Side-chain swaps in an antibody Fv modelled against a bacterial PIN domain-containing protein

The site on this PIN domain-containing protein poses a problem of mixed chemistry. Its helices and loops present aliphatic and aromatic side chains next to lysines, acidic groups and exposed backbone, so an antibody must cover nonpolar surface without stranding polar groups that would otherwise face water. All structures and binding outcomes here are computed, and none has been tested by experiment.

Target sequence: MIVVDTNIIAYLLIPGKKTAEAEKVFKRDSQWSSSRLWRSEFRNVLINYLRHEYIDLIQAFDIMNKAELLMKGREFEVPSPAILSTSFNSKCNAYDCEFVVLAKELGVKLITTDKLVLREFPAASISIDAYLSNN

Starting design: VH: EVKLEESGGGLVQPGGSLKLSCAASGFIAKKYSMSWVRQTPDKRLELVAATYPLNDDDYYPDSVKGRFTISRDRAKNTLYLQMSSLKSEDTAMYYCTRDVSFHITYLDYWGQGTLVTVSA VL: DIVMTQSQKFMSTSVGDRVTVTCKASQNTIIFLAWYQQKPGQSPKGLIYSAIYRLSGVPDRFIGSGSGTDFTLTISNVQSGDLAEYFCQQDFFLQMTFGAGTKLELK

The prefixes H: and L: mark the antibody's heavy and light chains, and unprefixed residues belong to the target. Numbering runs sequentially along each chain. Each round is built on and compared with the baseline, the best design up to that point.

Round 1 combines H:T105D/L:L94N. H:Thr105 grazes Asp62 and Lys66, while L:Leu94 rests against Pro15, Thr19 and Glu23 and hydrogen bonds to Glu23 through its backbone. The pair is predicted to weaken binding greatly and is dropped. The model cannot place the antibody reliably, so new contacts are unknown. An acid near Asp62 and the loss of nonpolar cover over Pro15 are both plausible causes.

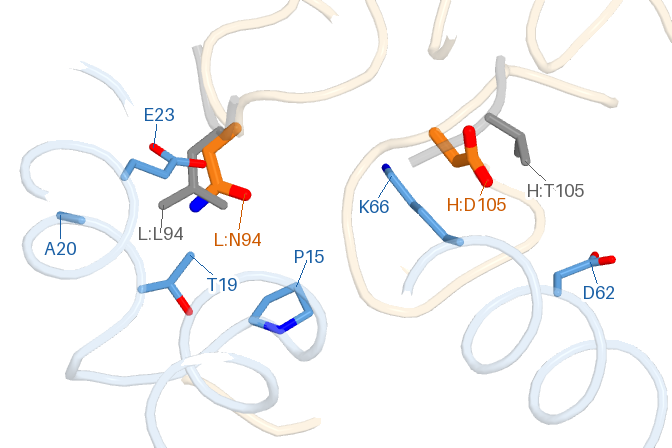
Close-up of H:T105D/L:L94N near Pro15, Thr19, Glu23, Asp62 and Lys66, with old side chains gray, new ones orange and target residues blue. Throughout, dashed lines are the polar contacts of just the one model drawn; the description keeps to bonds found in a majority of the models.

Round 2 makes H:N55Y in CDR-H2, where the asparagine lies against Pro15 and Gly16 and hydrogen bonds to the Gly16 backbone. Given this swap, the model would expect improved binding, and it enters the baseline. Tyrosine gives up the hydrogen bond but extends the contact to Lys17. Its broad ring probably covers this loop better than a small amide does.

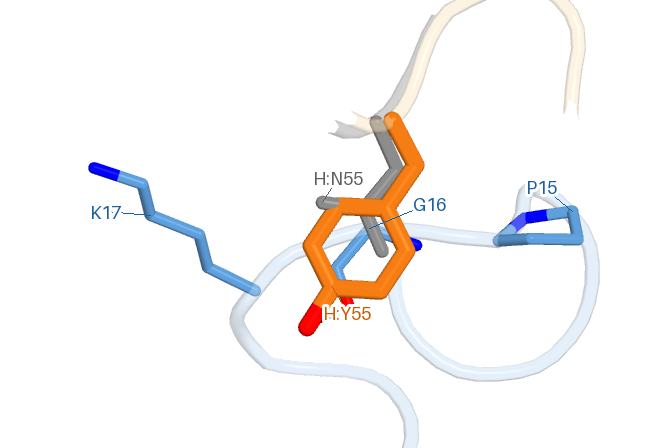
H:N55Y beside Pro15, Gly16 and Lys17.

Round 3 tests H:D57E/H:F102I/H:H103A. H:Asp57, initially paired with Lys17, has no persistent partner in this baseline. In CDR-H3, H:Phe102 contacts Ile14, Pro15, Ile55 and Ile63, and H:His103 skims Leu13, Asp62 and Lys66. Our calculations indicate that the trio favors complex formation, and all three are kept. H:Ile102 sits among Tyr49, Ile55 and Ile63, H:Ala103 makes only light contact, and H:Glu57 stays unpaired. L:Phe32 and L:Phe92 also reach Leu70. Smaller CDR-H3 side chains may let the antibody settle more snugly, although no single swap can be credited.

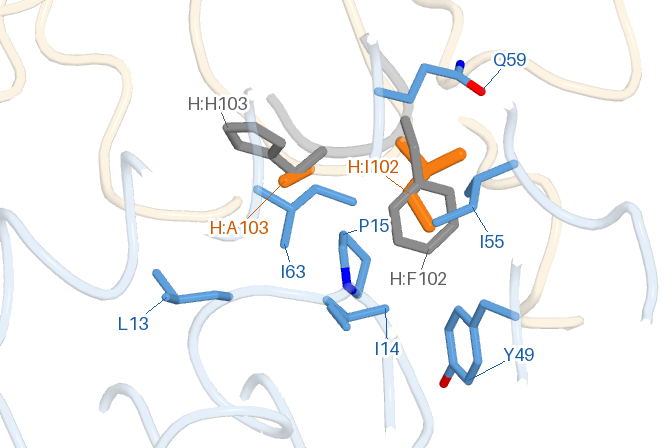
H:F102I/H:H103A with Leu13, Pro15, Tyr49, Ile55 and Ile63.

Round 4 pairs H:V100I/L:F92I. H:Val100 brushes Gln59 and Asp62, and L:Phe92 in CDR-L3 spans Leu12, Phe26 and Leu70. The predicted bottom line is essentially unaffected binding, so the baseline stands. L:Ile92 retains only Phe26, H:Ile100 remains peripheral, and H:Ala103 closes on Ile63. Either the lost leucine contacts contribute little or the gain elsewhere offsets them.

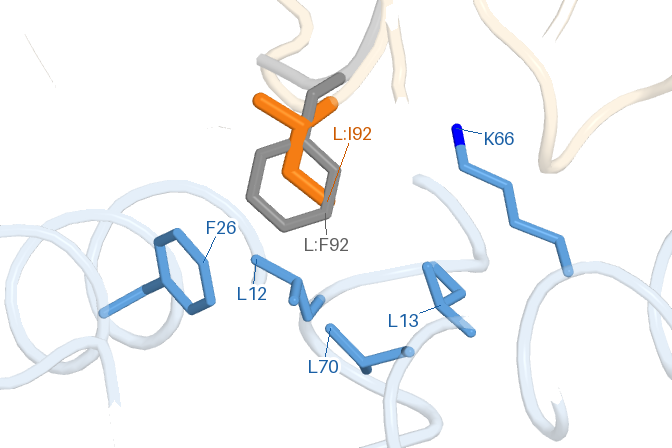
L:F92I with Leu12, Phe26 and Leu70.

Round 5 introduces L:N28Q/L:F93Y. L:Asn28 hydrogen bonds to Ser30, and L:Phe93 lies along Glu23, Phe26 and Lys27. These swaps are predicted to weaken binding and are set aside. L:Gln28 touches Phe26 and Ser30 without the hydrogen bond, L:Tyr93 keeps the same neighbors, and L:Phe32 loses Leu70. The longer amide may be misplaced for Ser30, or the added hydroxyl may be poorly accommodated.

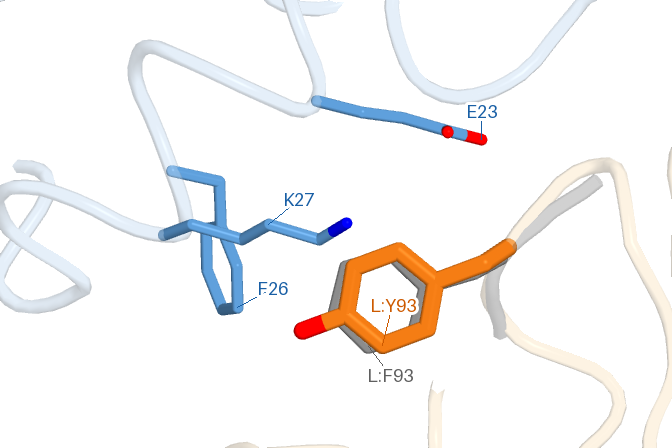
L:F93Y alongside Glu23, Phe26 and Lys27.

Round 6 changes the same phenylalanine alone, with L:F93H at its contact with Glu23, Phe26 and Lys27. Given this swap, the model would expect sharply diminished binding, and the phenylalanine stays. Histidine hydrogen bonds to Glu23 but leaves Phe26 and Lys27, while L:Phe92 loses Leu70. An exposed hydrogen bond apparently cannot replace a nonpolar ring lying against Phe26 and the lysine's hydrocarbon stem.

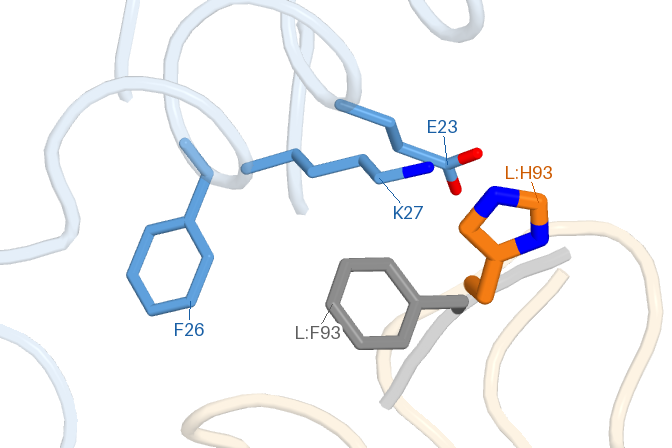
L:F93H with Glu23, Phe26 and Lys27.

Round 7 applies H:Y55Q to the tyrosine covering Pro15, Gly16 and Lys17. Our calculations indicate that it disfavors complex formation, and it is not kept. Glutamine restores the hydrogen bond to the Gly16 backbone but loses Lys17. As in round 2, ring coverage seems to be worth more than that bond.

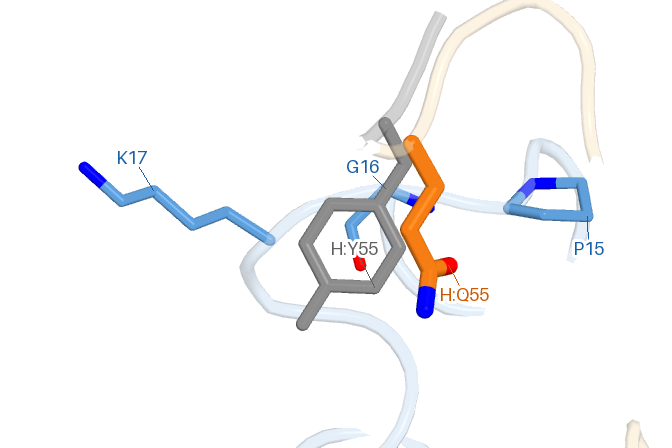
H:Y55Q next to Pro15, Gly16 and Lys17.

Round 8 tries H:Y55N/L:F92L, replacing the ring over Pro15, Gly16 and Lys17 and the ring against Leu12, Phe26 and Leu70. On balance, predicted binding is about the same, and the baseline is unchanged. H:Asn55 recovers its bond to Gly16, L:Leu92 touches only Phe26, and H:Ile104 gains Pro15. Round 2 would suggest a penalty for asparagine, and the contacts do not clearly explain its absence. Tyrosine's advantage may depend on the surrounding residues.

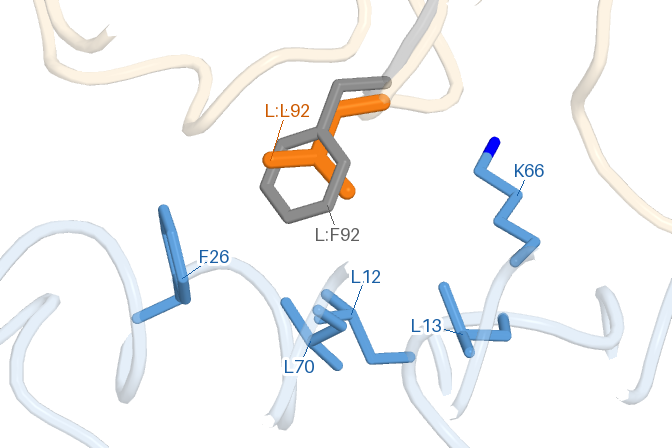
L:F92L near Leu12, Phe26 and Leu70.

Round 9 makes H:L54W/H:Y55R. H:Leu54 nestles against Tyr49 and Tyr54, and its neighbor covers the loop from Pro15 to Lys17. The pair is predicted to weaken binding severely and is discarded. Tryptophan adds Ile14, Pro15 and Ile55 and hydrogen bonds to the Pro15 backbone, but H:Ile102 loses Ile55, L:Phe32 and L:Phe92 lose Leu70, and H:Arg55 misses Lys17. The bulky indole may displace its neighbors, and arginine may be repelled by Lys17.

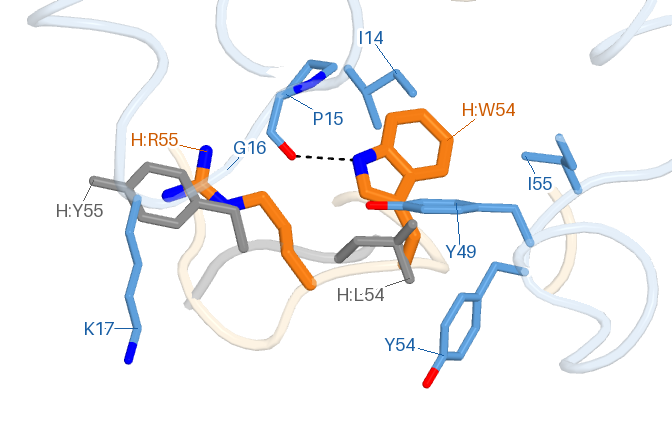
H:L54W/H:Y55R among Ile14, Pro15, Lys17, Tyr49, Tyr54 and Ile55.

Round 10 combines L:F32H/L:L94I. L:Phe32 in CDR-L1 lies over Lys66, Leu69 and Leu70, and L:Leu94 meets Pro15, Thr19 and Glu23. Given these swaps, the model would expect diminished binding, and neither is retained. The antibody shifts on the target. Histidine keeps only Lys66, isoleucine keeps Thr19 and the backbone bond to Glu23, and H:Ile102 trades Ile55 and Ile63 for Tyr54. A polar ring probably suits the leucines poorly, and branching near the backbone may keep L:Ile94 from Pro15.

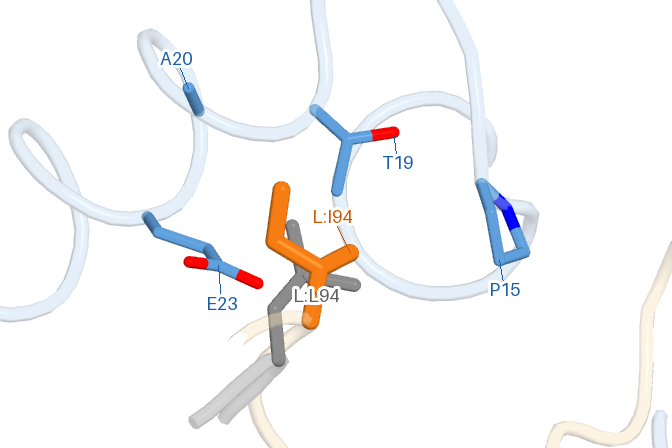
L:L94I with Pro15, Thr19 and Glu23.

Round 11 tests H:A103Y/L:I30W. The alanine sits just within reach of Leu13, Pro15 and Ile63, and L:Ile30 leans on Phe26. Our calculations indicate that the pair strongly disfavors complex formation, and it is dropped. No dependable arrangement of the complex emerges. Both swaps add considerable bulk, so crowding at either position is a reasonable guess.

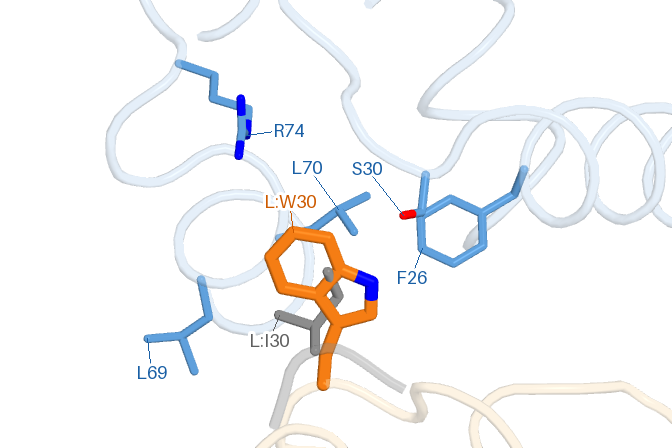
L:I30W near Phe26, Ser30, Leu69 and Leu70.

Round 12 introduces H:I104P/L:I52S. H:Ile104 hydrogen bonds to Lys66 through its backbone, and L:Ile52 in CDR-L2 has no lasting target contact. The net prediction is improved binding, and both swaps join the baseline. Proline preserves the Lys66 bond, and serine remains off the interface. H:Val100 gains a backbone hydrogen bond to Gln59, H:Ala103 meets Pro15 and H:Lys31 meets Ile55, although L:Phe32 and L:Phe92 lose Leu70. Proline may hold CDR-H3 in a useful shape, but its effect is not separated from the serine's.

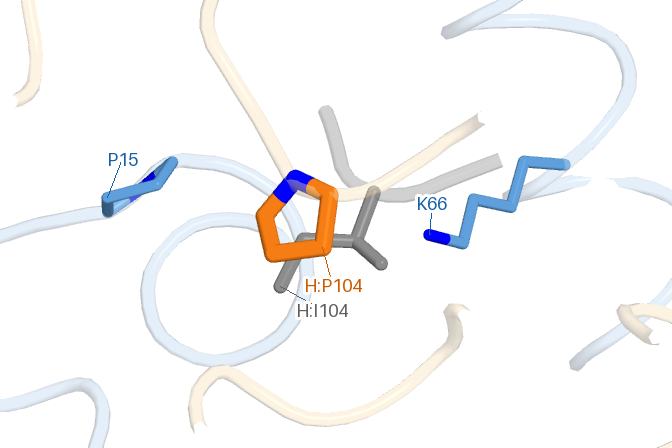
H:I104P beside Pro15 and Lys66.

Round 13 pairs H:I102N/L:F32S. The isoleucine sits among Tyr49, Ile55 and Ile63, and the phenylalanine covers Lys66 and Leu69. These swaps are predicted to weaken binding drastically and are not adopted. The model finds no trustworthy placement for the antibody. Putting small polar groups against two nonpolar patches probably removes much of the reward for excluding water.

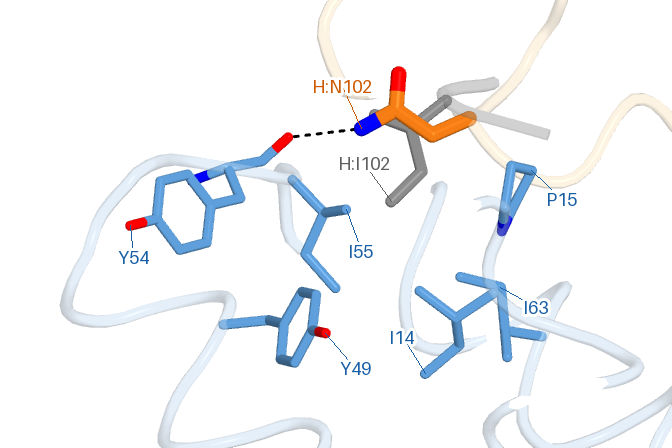
H:I102N with Tyr49, Ile55 and Ile63.

Round 14 makes H:K30Y/H:I102L. H:Lys30 has no regular partner, while H:Ile102 again starts against Tyr49, Ile55 and Ile63. Given this pair, the model would expect diminished binding, so the baseline holds. H:Tyr30 finds no partner either, and leucine loses Tyr49. The H:Val100 bond to Gln59 and the H:Lys31 contact with Ile55 also disappear. Shape may matter at H:102 as well as hydrophobicity, though the tyrosine could share the blame.

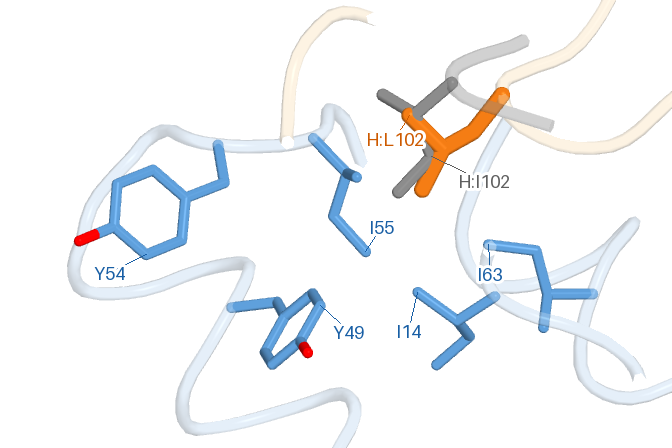
H:I102L among Tyr49, Ile55 and Ile63.

Round 15 tries H:Y55H/L:L94T, at the tyrosine over Pro15, Gly16 and Lys17 and the leucine against Pro15, Thr19 and Glu23. Our calculations indicate that this disfavors complex formation, and both are left behind. Histidine bonds to the Gly16 backbone but loses Lys17, threonine adds a bond to Glu23 but loses Thr19, and H:Val100 lets go of Gln59. The new hydrogen bonds appear not to repay what is lost.

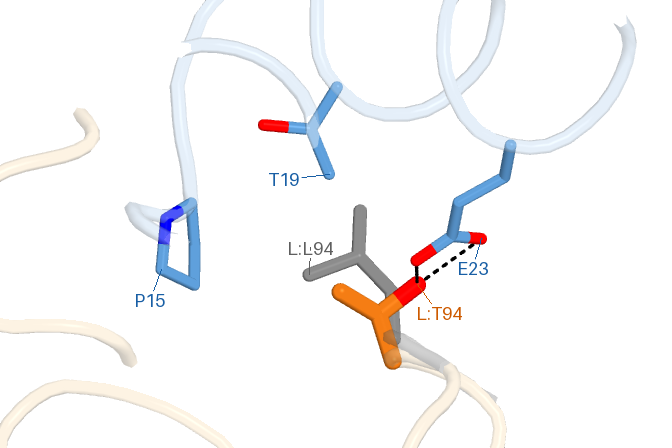
L:L94T with Pro15, Thr19 and Glu23.

Round 16 combines H:K31R/L:I31V. H:Lys31 in CDR-H1 touches Ile55 and makes a backbone hydrogen bond with Gln59, and L:Ile31 contacts Leu69. The computed bottom line is improved binding, and both are carried forward. Arginine keeps the Gln59 bond and exchanges the Ile55 contact for a hydrogen bond to the Glu53 backbone. Valine still meets Leu69, and L:Phe92 regains Leu70. The guanidinium group is well suited to an exposed carbonyl, but the smaller valine may also help the light chain settle.

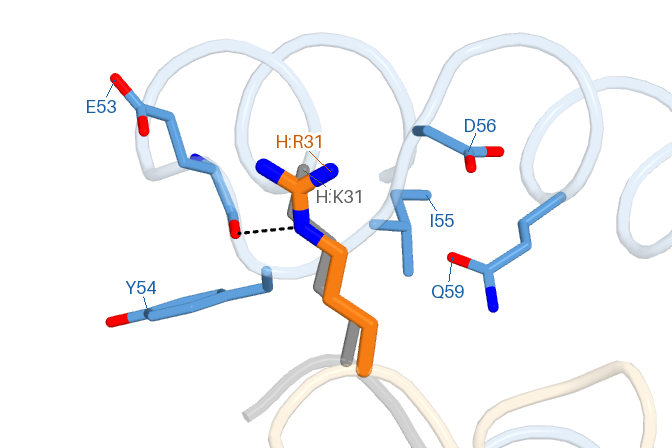
H:K31R near Glu53, Ile55 and Gln59.

Round 17 tests H:L54I/L:F92L. The leucine lies against Tyr49 and Tyr54, and the phenylalanine against Leu12, Phe26 and Leu70. The pair is predicted to weaken binding and is not kept. H:Ile54 retains both tyrosines and L:Leu92 only Phe26, while the bonds from H:Arg31 to Glu53 and from H:Val100 to Gln59 vanish. Because L:F92L was part of a neutral pair in round 8, suspicion falls partly on H:L54I, although the baseline has since changed.

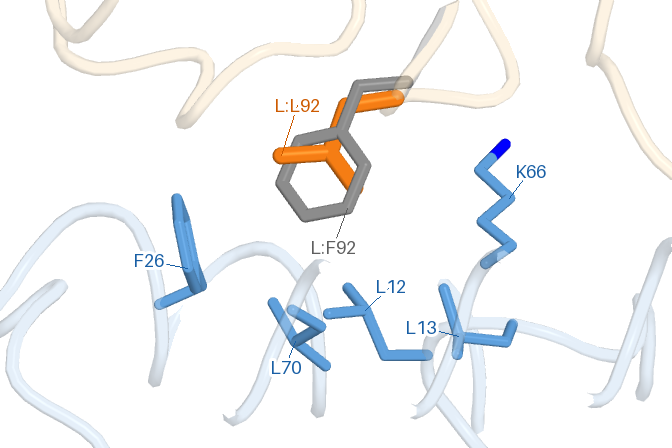
L:F92L with Leu12, Phe26 and Leu70.

The best design overall is that of round 16, which carries H:K31R/H:N55Y/H:D57E/H:F102I/H:H103A/H:I104P and L:I31V/L:I52S. Its interface is modelled with confidence, and its predicted binding is far better than that of the starting design.

Final design: VH: EVKLEESGGGLVQPGGSLKLSCAASGFIAKRYSMSWVRQTPDKRLELVAATYPLYDEDYYPDSVKGRFTISRDRAKNTLYLQMSSLKSEDTAMYYCTRDVSIAPTYLDYWGQGTLVTVSA VL: DIVMTQSQKFMSTSVGDRVTVTCKASQNTIVFLAWYQQKPGQSPKGLIYSASYRLSGVPDRFIGSGSGTDFTLTISNVQSGDLAEYFCQQDFFLQMTFGAGTKLELK

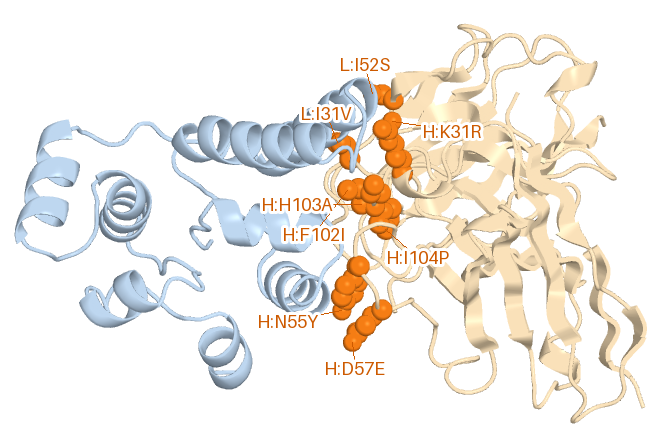
The whole final complex, with the target pale blue, the antibody pale orange and side chains that differ from the start as orange spheres.

For this target, the predictions favor well-fitted nonpolar side chains on both chains. On the heavy chain, that means isoleucine at H:102 against Tyr49, Ile55 and Ile63, leucine at H:54 against Tyr49 and Tyr54, and, depending somewhat on context, tyrosine at H:55 over Pro15 to Lys17. On the light chain, they favor phenylalanine at L:93 against Phe26 and Lys27, phenylalanine at L:32 over Lys66, Leu69 and Leu70, and leucine at L:94 against Pro15 and Thr19. L:92 reaches furthest as phenylalanine, though aliphatic replacements are sometimes tolerated. The best model adds a small residue at H:103, proline at H:104 and arginine at H:31, with hydrogen bonds to Glu23, Ser30, Glu53, Gln59 and Lys66 that mostly involve backbone atoms.

The predictions argue against trading nonpolar coverage for a side-chain hydrogen bond, most clearly at L:93. They also caution against polar residues at H:102, L:32 and L:94 and large aromatics at H:54, H:103 and L:30, although each of those was tried only alongside another swap.